# Substitutions in a minibinder against a thioredoxin-like protein

The target is a thioredoxin-like fold domain-containing protein from a Gammaproteobacteria bacterium, and the binder is a helical minibinder of 71 residues. All structures and binding effects described here are computed, and none has been measured.

Target sequence: MRMICLVALLWINHTYAAPIEAVSNLAAESMRAVSEGRVYLLYVSRMACPYCTQLEQGVLSPTLKNDGYLPLVDLRELAWEAEKVVDFDQQVRGAAEIITRYKVMGTPTLLFLGVQGNELVSRITGYQSEDFYWYYFDEAIENVWIELEGR

Starting binder sequence: NLQAELLLGNPEKRKAPKGVTKALGERIVSLISSLSAELAKTDPGSEKGKEIKADLKYFRDKYPEWLRRQQ

Co-folded model of the target and the binder:
Amino acid sequence: MRMICLVALLWINHTYAAPIEAVSNLAAESMRAVSEGRVYLLYVSRMACPYCTQLEQGVLSPTLKNDGYLPLVDLRELAWEAEKVVDFDQQVRGAAEIITRYKVMGTPTLLFLGVQGNELVSRITGYQSEDFYWYYFDEAIENVWIELEGR
Amino acid sequence: NLQAELLLGNPEKRKAPKGVTKALGERIVSLISSLSAELAKTDPGSEKGKEIKADLKYFRDKYPEWLRRQQ
């Protein structure tokens, strides 16, 4: 009886949270995103990160369910604890090494990457509030297109 | 420009993301409104009050920029 109630509560919570696909191969995923006309977004997270949870629930998961955003972005999560990621040079590395290379100092951090791993626009660091984050998120996406049109 | 060509991949997807651009304008207006309300409840000389004033200036400067891009 009581386990059934707990399972029901877990299912309800799971229904509201869309999972963010983990990165597995940076080069292949970024190339595919570009071929589809989408911006490759690398979301750096870690365990026990309340601001990461707030960002995922308030902005990133809704983005994955929104037809206005989904065709524009390809979002992948790079958890700090991930042990095996195929890097842009095809070498397998732990996430911590890749994160250090980008000089990411904390979580959450959202990177906007090109096919060579270059940052296309300024990253978004931290999480102040849902309203502020949506502003910076929309601004960053728009700036990618502005940058491309200006070149 | 190889980076630009690779990023877009599909020329038909080079159009500006109109929905995102529209949302951005609405977020600026909403933030100005909410920050103004928060400032009214905050000691303007406090650290929080100074942060709210700086944020208000930032977004009040951003709205004319956004509006010009709609032309």
């Amino acid at each position: 009886m009581r386990m059934i109630c707990l399972v029901a509560l877990l299912w309800i919570n799971h229904t509201y949270a869309a999972p963010i696909e983990a990165v597995s191969n940076l080069a292949a995923e970024s190339m595919r995103a570009v071929s589809e006309g989408r911006v490759y977004l690398l979301y750096v997270s870690r365990m026990a990160c309340p601001y990461c949870t707030q960002l995922e629930q308030g902005v990133l998961s809704p983005t994955l369910k929104n037809d206005g955003y989904l065709p524009l972005v390809d979002l992948r999560e790079l958890a700090w604890e991930a042990e095996k990621v195929v890097d842009f040079d095809q070498q397998v590395r732990g996430a911590a090494e890749i994160i250090t290379r980008y000089k990411v100092m904390g979580t959450p951090t959202l990177l906007f990457l090109g096919v060579q791993g270059n940052e296309l626009v300024s990253r978004i660091t931290g999480y102040q509030s849902e309203d502020f984050y949506w502003y910076y998120f929309d601004e960053a996406i728009e700036n990618v297109w502005i940058e491309l049109e200006g070149r | 420009n190889l980076q630009a060509e690779l990023l877009l991949g599909n020329p038909e997807k080079r159009k500006a993301p109109k929905g995102v651009t529209k949302a951005l304008g609405e977020r600026i207006v909403s933030l100005i409104s909410s920050l103004s309300a928060e400032l009214a409840k905050t000691d303007p000389g406090s650290e929080k009050g100074k942060e709210i004033k700086a944020d208000l200036k930032y977004f009040r400067d951003k709205y004319p920029e956004w509006l010009r891009r709609q032309q």

The site is mostly helical. It combines the target's aromatic Phe132, Tyr135 and Trp145 with its acidic Asp138, Glu139 and Glu142, and extends to Val34, Tyr69, Leu72 and Leu148. The binder's second helix lies along this surface, flanked by the other two. Each step modifies the parent, meaning the best design so far, and is compared with it.

## Step 1: A16Q

A16Q is predicted to be strongly deleterious. The binder's Ala16 only grazes the target's Trp145 and Glu149. With the longer, polar glutamine, the binder repositions and residue 16 brushes Glu36 and Gly37 instead. Such faint contacts do not explain the size of the loss.

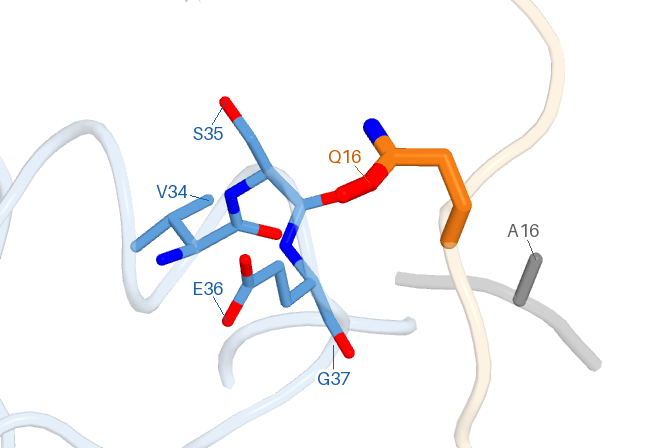
A16Q near target Glu36 and Gly37, with the old side chain in gray, the new one in orange and target residues in blue. Each close-up shows one of several predicted models, with close polar atoms joined by dashes; a bond that most other predictions lack is treated as absent in the text.

## Step 2: V20N

V20N is predicted to destabilize the complex severely, leaving no reliable binding arrangement. The parent's Val20 rests against the target's Tyr69, Asp138 and Ile141. An amide probably pays for shedding water in this partly hydrophobic spot.

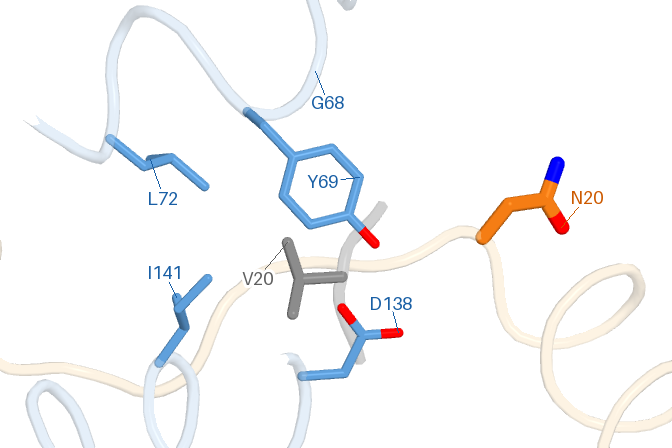
V20N near target Tyr69, Asp138 and Ile141.

## Step 3: K15M

The predicted effect of K15M is strongly deleterious. The binder's Lys15 hydrogen-bonds through its backbone to the target's Trp145, whereas Met15, in a displaced binder, only skims Glu149. Methionine has the same backbone groups, so the bond is probably lost indirectly.

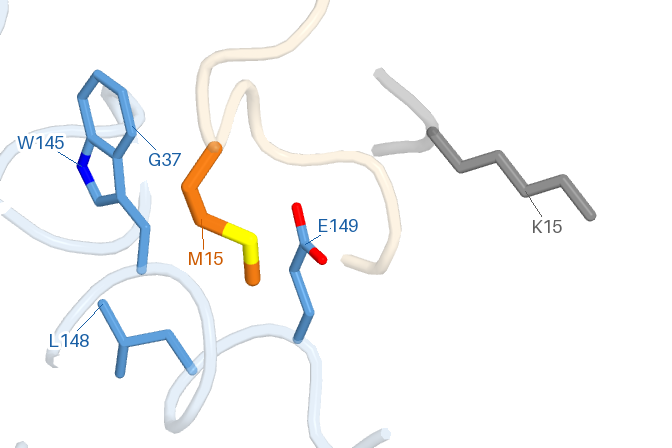
K15M near target Trp145 and Glu149.

## Step 4: L7P/L24M/I28V

Together, L7P/L24M/I28V are predicted to destabilize the complex greatly, and its geometry becomes uncertain. In the parent, Leu7 meets the target's Val34 and Leu148, while Leu24 and Ile28 cover its Tyr135. Proline may disrupt the first helix and valine shortens a contacting side chain, but the effects cannot be separated.

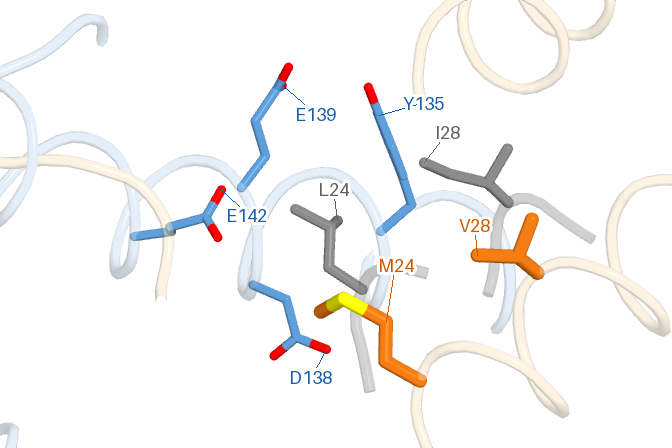
L24M and I28V near target Tyr135, Asp138 and Glu139.

## Step 5: R69I

R69I is predicted to be highly deleterious, with no dependable placement of the binder. Its Arg69, on the third helix, forms a salt bridge with the target's Glu142. Isoleucine offers neither the charge nor the reach, which likely explains the loss.

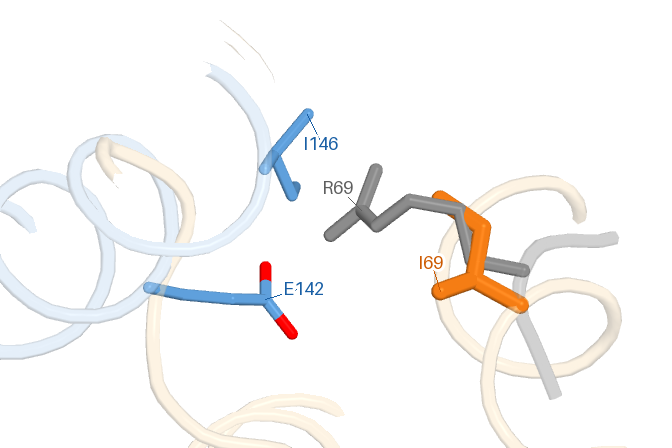
R69I near target Glu142 and Ile146.

## Step 6: L35Y

A large destabilization is predicted for L35Y, and the binder no longer docks convincingly. Its Leu35 lies against the target's Phe132 at one end of the interface, where a rigid ring with a hydroxyl may not fit.

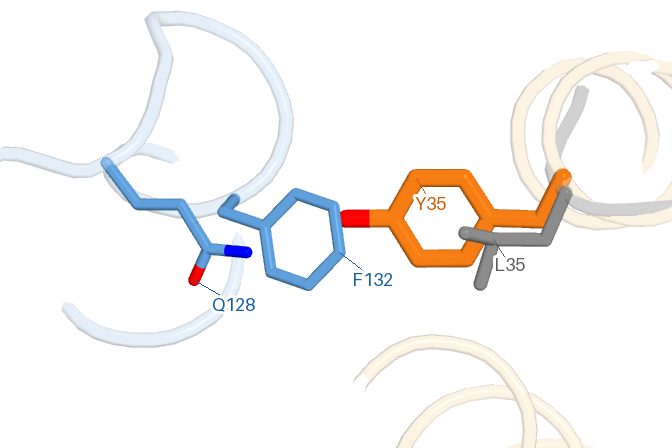
L35Y near target Gln128 and Phe132.

## Step 7: L7H/L8A/A16K

L7H/L8A/A16K is predicted to be strongly deleterious and yields no trustworthy arrangement. Both binder leucines contact the target's Leu148, so their replacement plausibly strips hydrophobic surface from the first helix. The lysine at position 16 could also contribute.

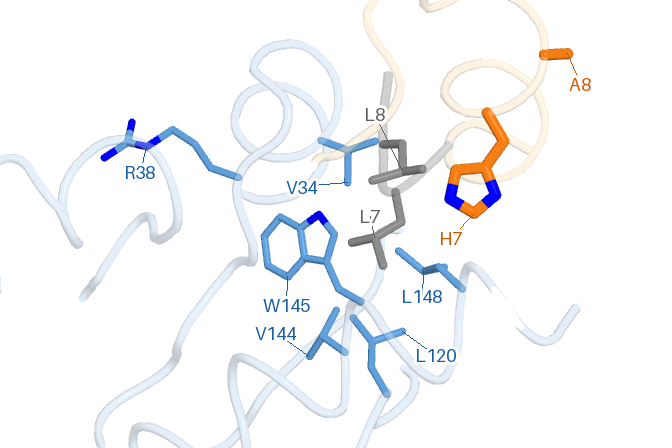
L7H and L8A near target Val34, Trp145 and Leu148.

## Step 8: T21F/A23K/Y58F

T21F/A23K/Y58F is predicted to stabilize the complex. The binder's Thr21 hydrogen-bonds to the target's Glu142; Phe21 gives up that bond but spreads across Glu142, Trp145, Ile146, Glu149 and Arg151. Where Ala23 hardly reaches the target, Lys23 hydrogen-bonds to the backbone of Gly68 and lies along Tyr69 and Leu72. Phe58 keeps the old tyrosine's contact with the target's Tyr135 and adds Phe132.

The binder also resettles, moving its Val20 onto the target's Leu72 and Trp145 and its Ala16 closer to Trp145 and Glu149. Broader coverage may explain the gain, though no single substitution can be credited. This variant becomes the parent.

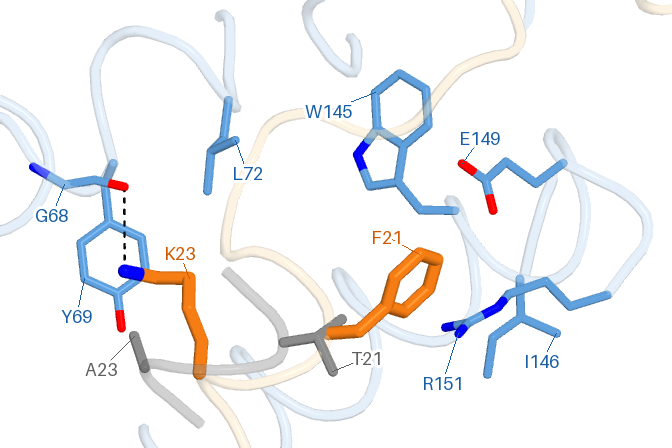
T21F and A23K with target Gly68, Tyr69, Leu72, Trp145 and Ile146.

## Step 9: L24H

L24H is predicted to be very deleterious. The binder's Leu24 sits among the target's Tyr135, Asp138, Glu139 and Glu142, and His24 retains all but Glu142. Despite the nearby acids, this position seems to prefer an aliphatic side chain to a polar ring.

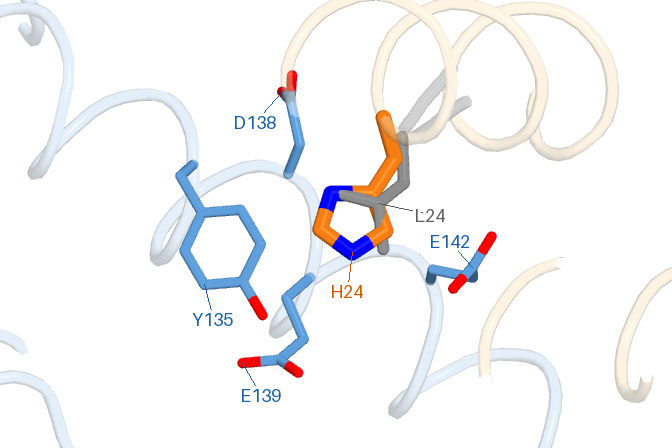
L24H among target Tyr135, Asp138, Glu139 and Glu142.

## Step 10: R27M/F59D/R69N

The combination R27M/F59D/R69N is predicted to destabilize the complex severely, leaving the binder's placement unresolved. It removes the salt bridges from Arg27 to the target's Asp138 and from Arg69 to its Glu142. It also puts a carboxylate where Phe59 meets the target's Phe132 and Tyr135. Any of these could be costly.

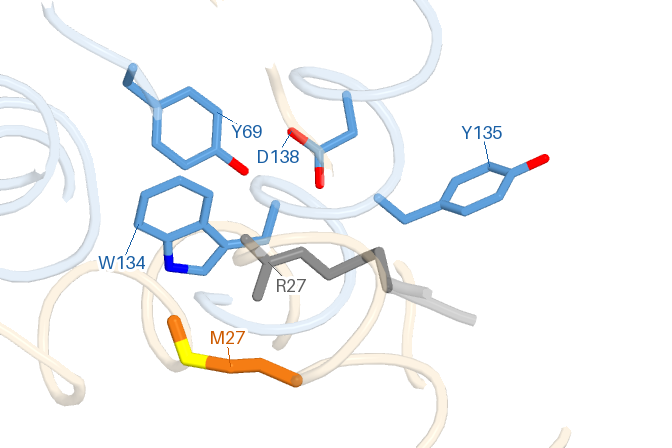
R27M near target Tyr69, Trp134 and Asp138.

## Step 11: F21L

For F21L, the prediction is strongly deleterious. Of the target residues beneath Phe21, leucine keeps only Glu142. The binder shifts, and its Ala16 loses a backbone hydrogen bond to the target's Glu149. In this parent, the broad ring appears to matter beyond simple hydrophobicity.

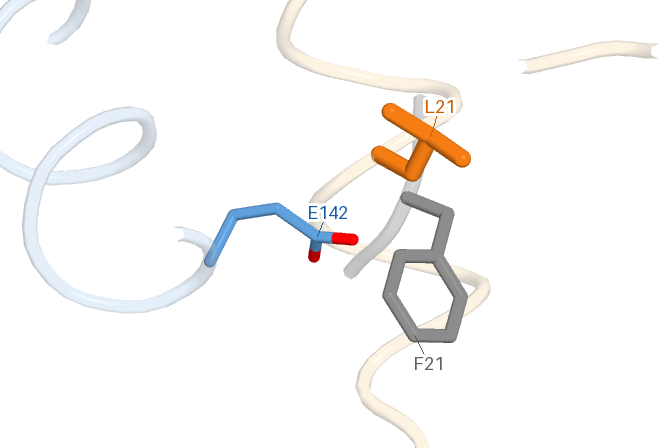
F21L beside target Glu142.

## Step 12: V20K

V20K is predicted to destabilize the complex sharply, with no credible docking. The parent's Val20 touches the target's Leu72 and Trp145, poor partners for a charged amine. Like V20N, this suggests that position 20 needs a nonpolar side chain.

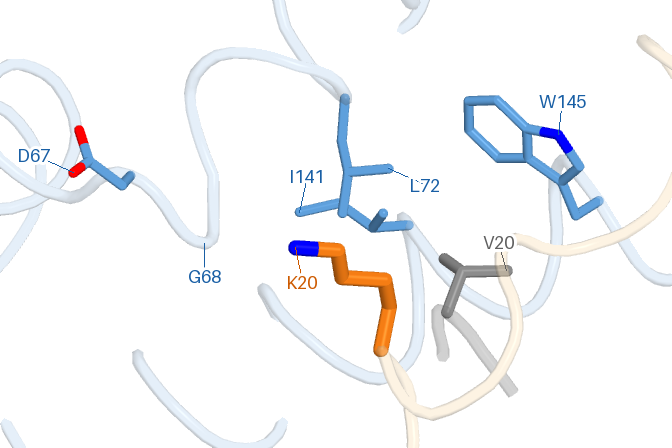
V20K near target Leu72, Ile141 and Trp145.

## Step 13: A16L/F21R/G49A

A16L/F21R/G49A is predicted to be strongly deleterious. Arg21 trades the phenylalanine's broad contact for a salt bridge with the target's Glu142. Leu16 meets the target's Glu142 and Trp145 but lacks Ala16's backbone bond to Glu149, and position 49 has no lasting target contact in either form. The binder moves, pulling its Pro17 and Val20 off Trp145. The new salt bridge apparently cannot offset these combined changes.

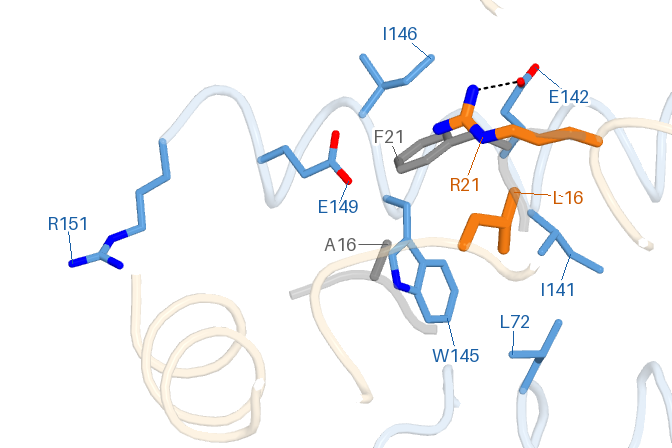
F21R and A16L near target Glu142, Trp145 and Glu149.

## Step 14: L7I

L7I is predicted to be neutral, and the parent is kept. The binder's Leu7 now contacts the target's Val115 and Gln116, while Ile7 has no persistent partner and the binder's Glu12 picks up Val115. The leucine's contacts seem dispensable in this arrangement.

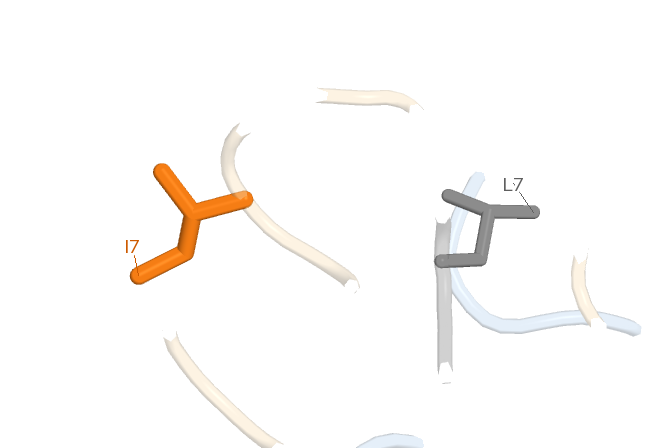
L7I, with no target residue close enough to be drawn.

## Step 15: L7N/K13L/R69L

A large deleterious effect is predicted for L7N/K13L/R69L, which gives no well-defined complex. Besides making position 7 polar, it removes Lys13's hydrogen bond to the backbone of the target's Ser35, and Arg69's bonds to Glu142 and Asn143. The result fits R69I but does not isolate the arginine.

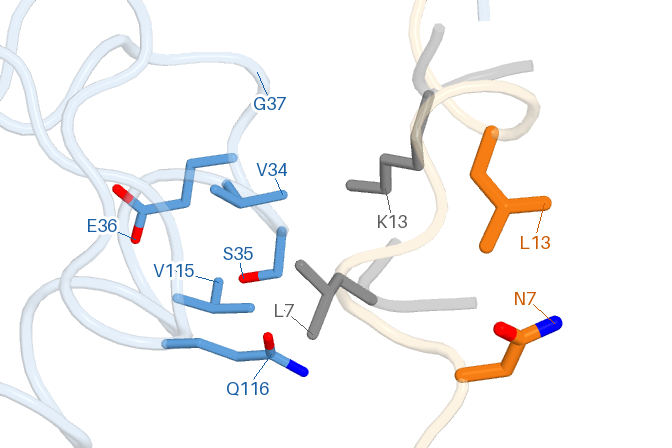
K13L and L7N near target Ser35, Val115 and Gln116.

## Step 16: V20A/L24Q/F59Y

V20A/L24Q/F59Y is predicted to destabilize the complex heavily, and the binding mode becomes uncertain. Alanine offers less surface to the target's Leu72 and Trp145, while glutamine and tyrosine bring polar groups toward its Tyr135. Weaker hydrophobic contact is a plausible shared cause.

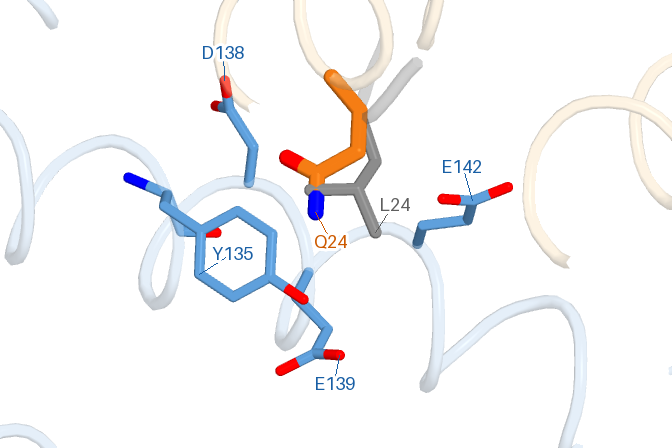
L24Q near target Tyr135, Asp138 and Glu139.

## Step 17: R14F/K15E/R27E

R14F/K15E/R27E is predicted to be severely deleterious, with no reliable fit to the site. The binder's Arg14 and Lys15 only skim the target, but its Arg27 bonds to the target's Tyr69 and Asp138. Losing three positive charges and adding two negative ones probably brings repulsion from this acidic surface.

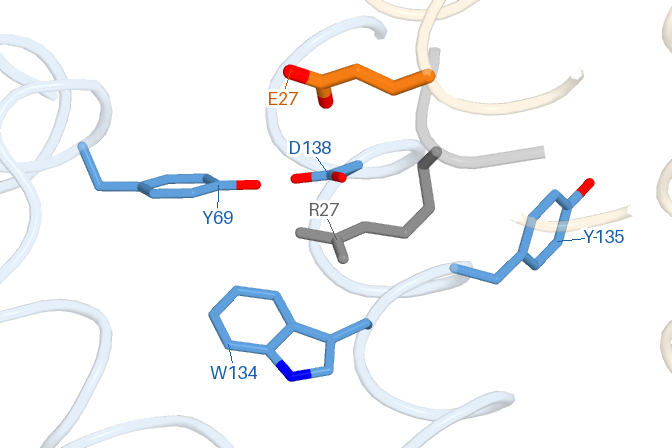
R27E near target Tyr69, Trp134 and Asp138.

## Step 18: P17H

P17H is predicted to be beneficial. The binder's Pro17 rests on the target's Leu72 and Trp145; His17 keeps Trp145 and hydrogen-bonds to Glu142, which proline's side chain cannot do. The binder repositions, so its Ala16 leaves Trp145 and Glu149 while its Gln3 and Ala4 reach the target's Leu148. Both the new bond and the rearrangement may help. This variant becomes the parent.

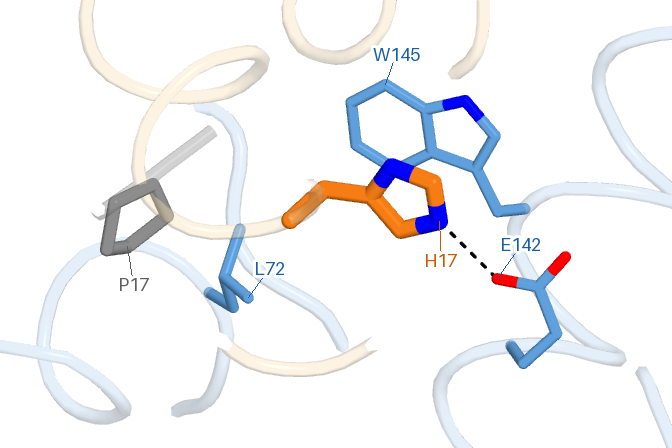
P17H with target Leu72, Glu142 and Trp145.

## Step 19: Q3M

The predicted effect of Q3M is neutral. The binder's Gln3 touches the target's Val34 and Leu148, and Met3 extends to Val39 and Leu120 as well. The added hydrophobic contact brings no clear gain, so Gln3 stays.

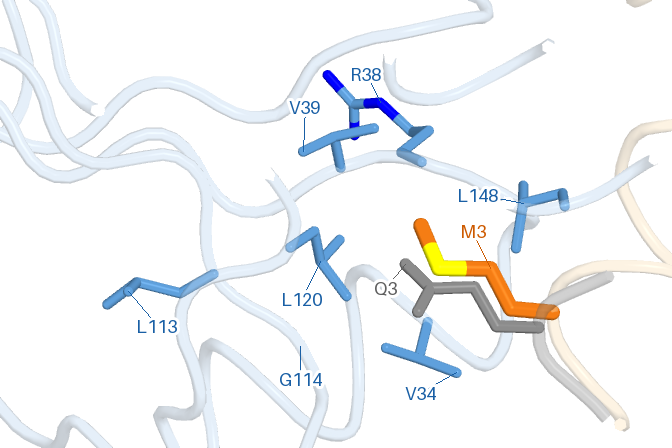
Q3M near target Val34, Val39, Leu120 and Leu148.

## The final design

The best design carries P17H/T21F/A23K/Y58F and is predicted to bind far better than the start, with a confidently modelled interface. Some contacts differ from those of step 8: Val20 is back against the target's Tyr69, Asp138 and Ile141, Phe21 retains only Glu142, and Lys23 is no longer among the interface residues.

Final binder sequence: NLQAELLLGNPEKRKAHKGVFKKLGERIVSLISSLSAELAKTDPGSEKGKEIKADLKFFRDKYPEWLRRQQ

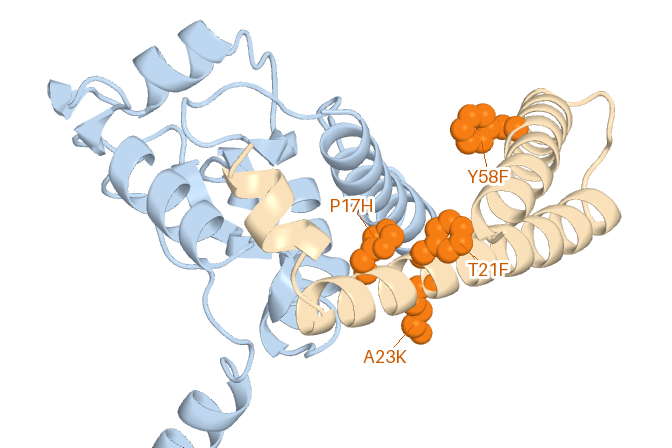
The final complex, with the target in pale blue, the binder in pale orange and side chains that differ from the start as orange spheres.

## What this target wants

The predictions favor a hydrophobic binder face with polar partners for the target's acids. Binder Val20 and Leu24 appear to need nonpolar side chains, and Ile28, Leu31, Leu35, Phe58 and Phe59 cover the target's Phe132 and Tyr135. Histidine is favored over proline at position 17, where it meets both Glu142 and Trp145. Phenylalanine is favored over leucine at 21, although that comparison predates P17H. Arg69 supplies a positive charge for the target's Glu142, and Arg27 does so for Asp138, though it is only ever changed alongside other positions.

The predictions disfavor polar residues at binder positions 20 and 24, tyrosine at 35, and loss of positive charge facing the acidic helix. Light contact is no guarantee of tolerance, as A16Q and K15M show in the starting design, and extra hydrophobic contact at position 3 brings no predicted benefit.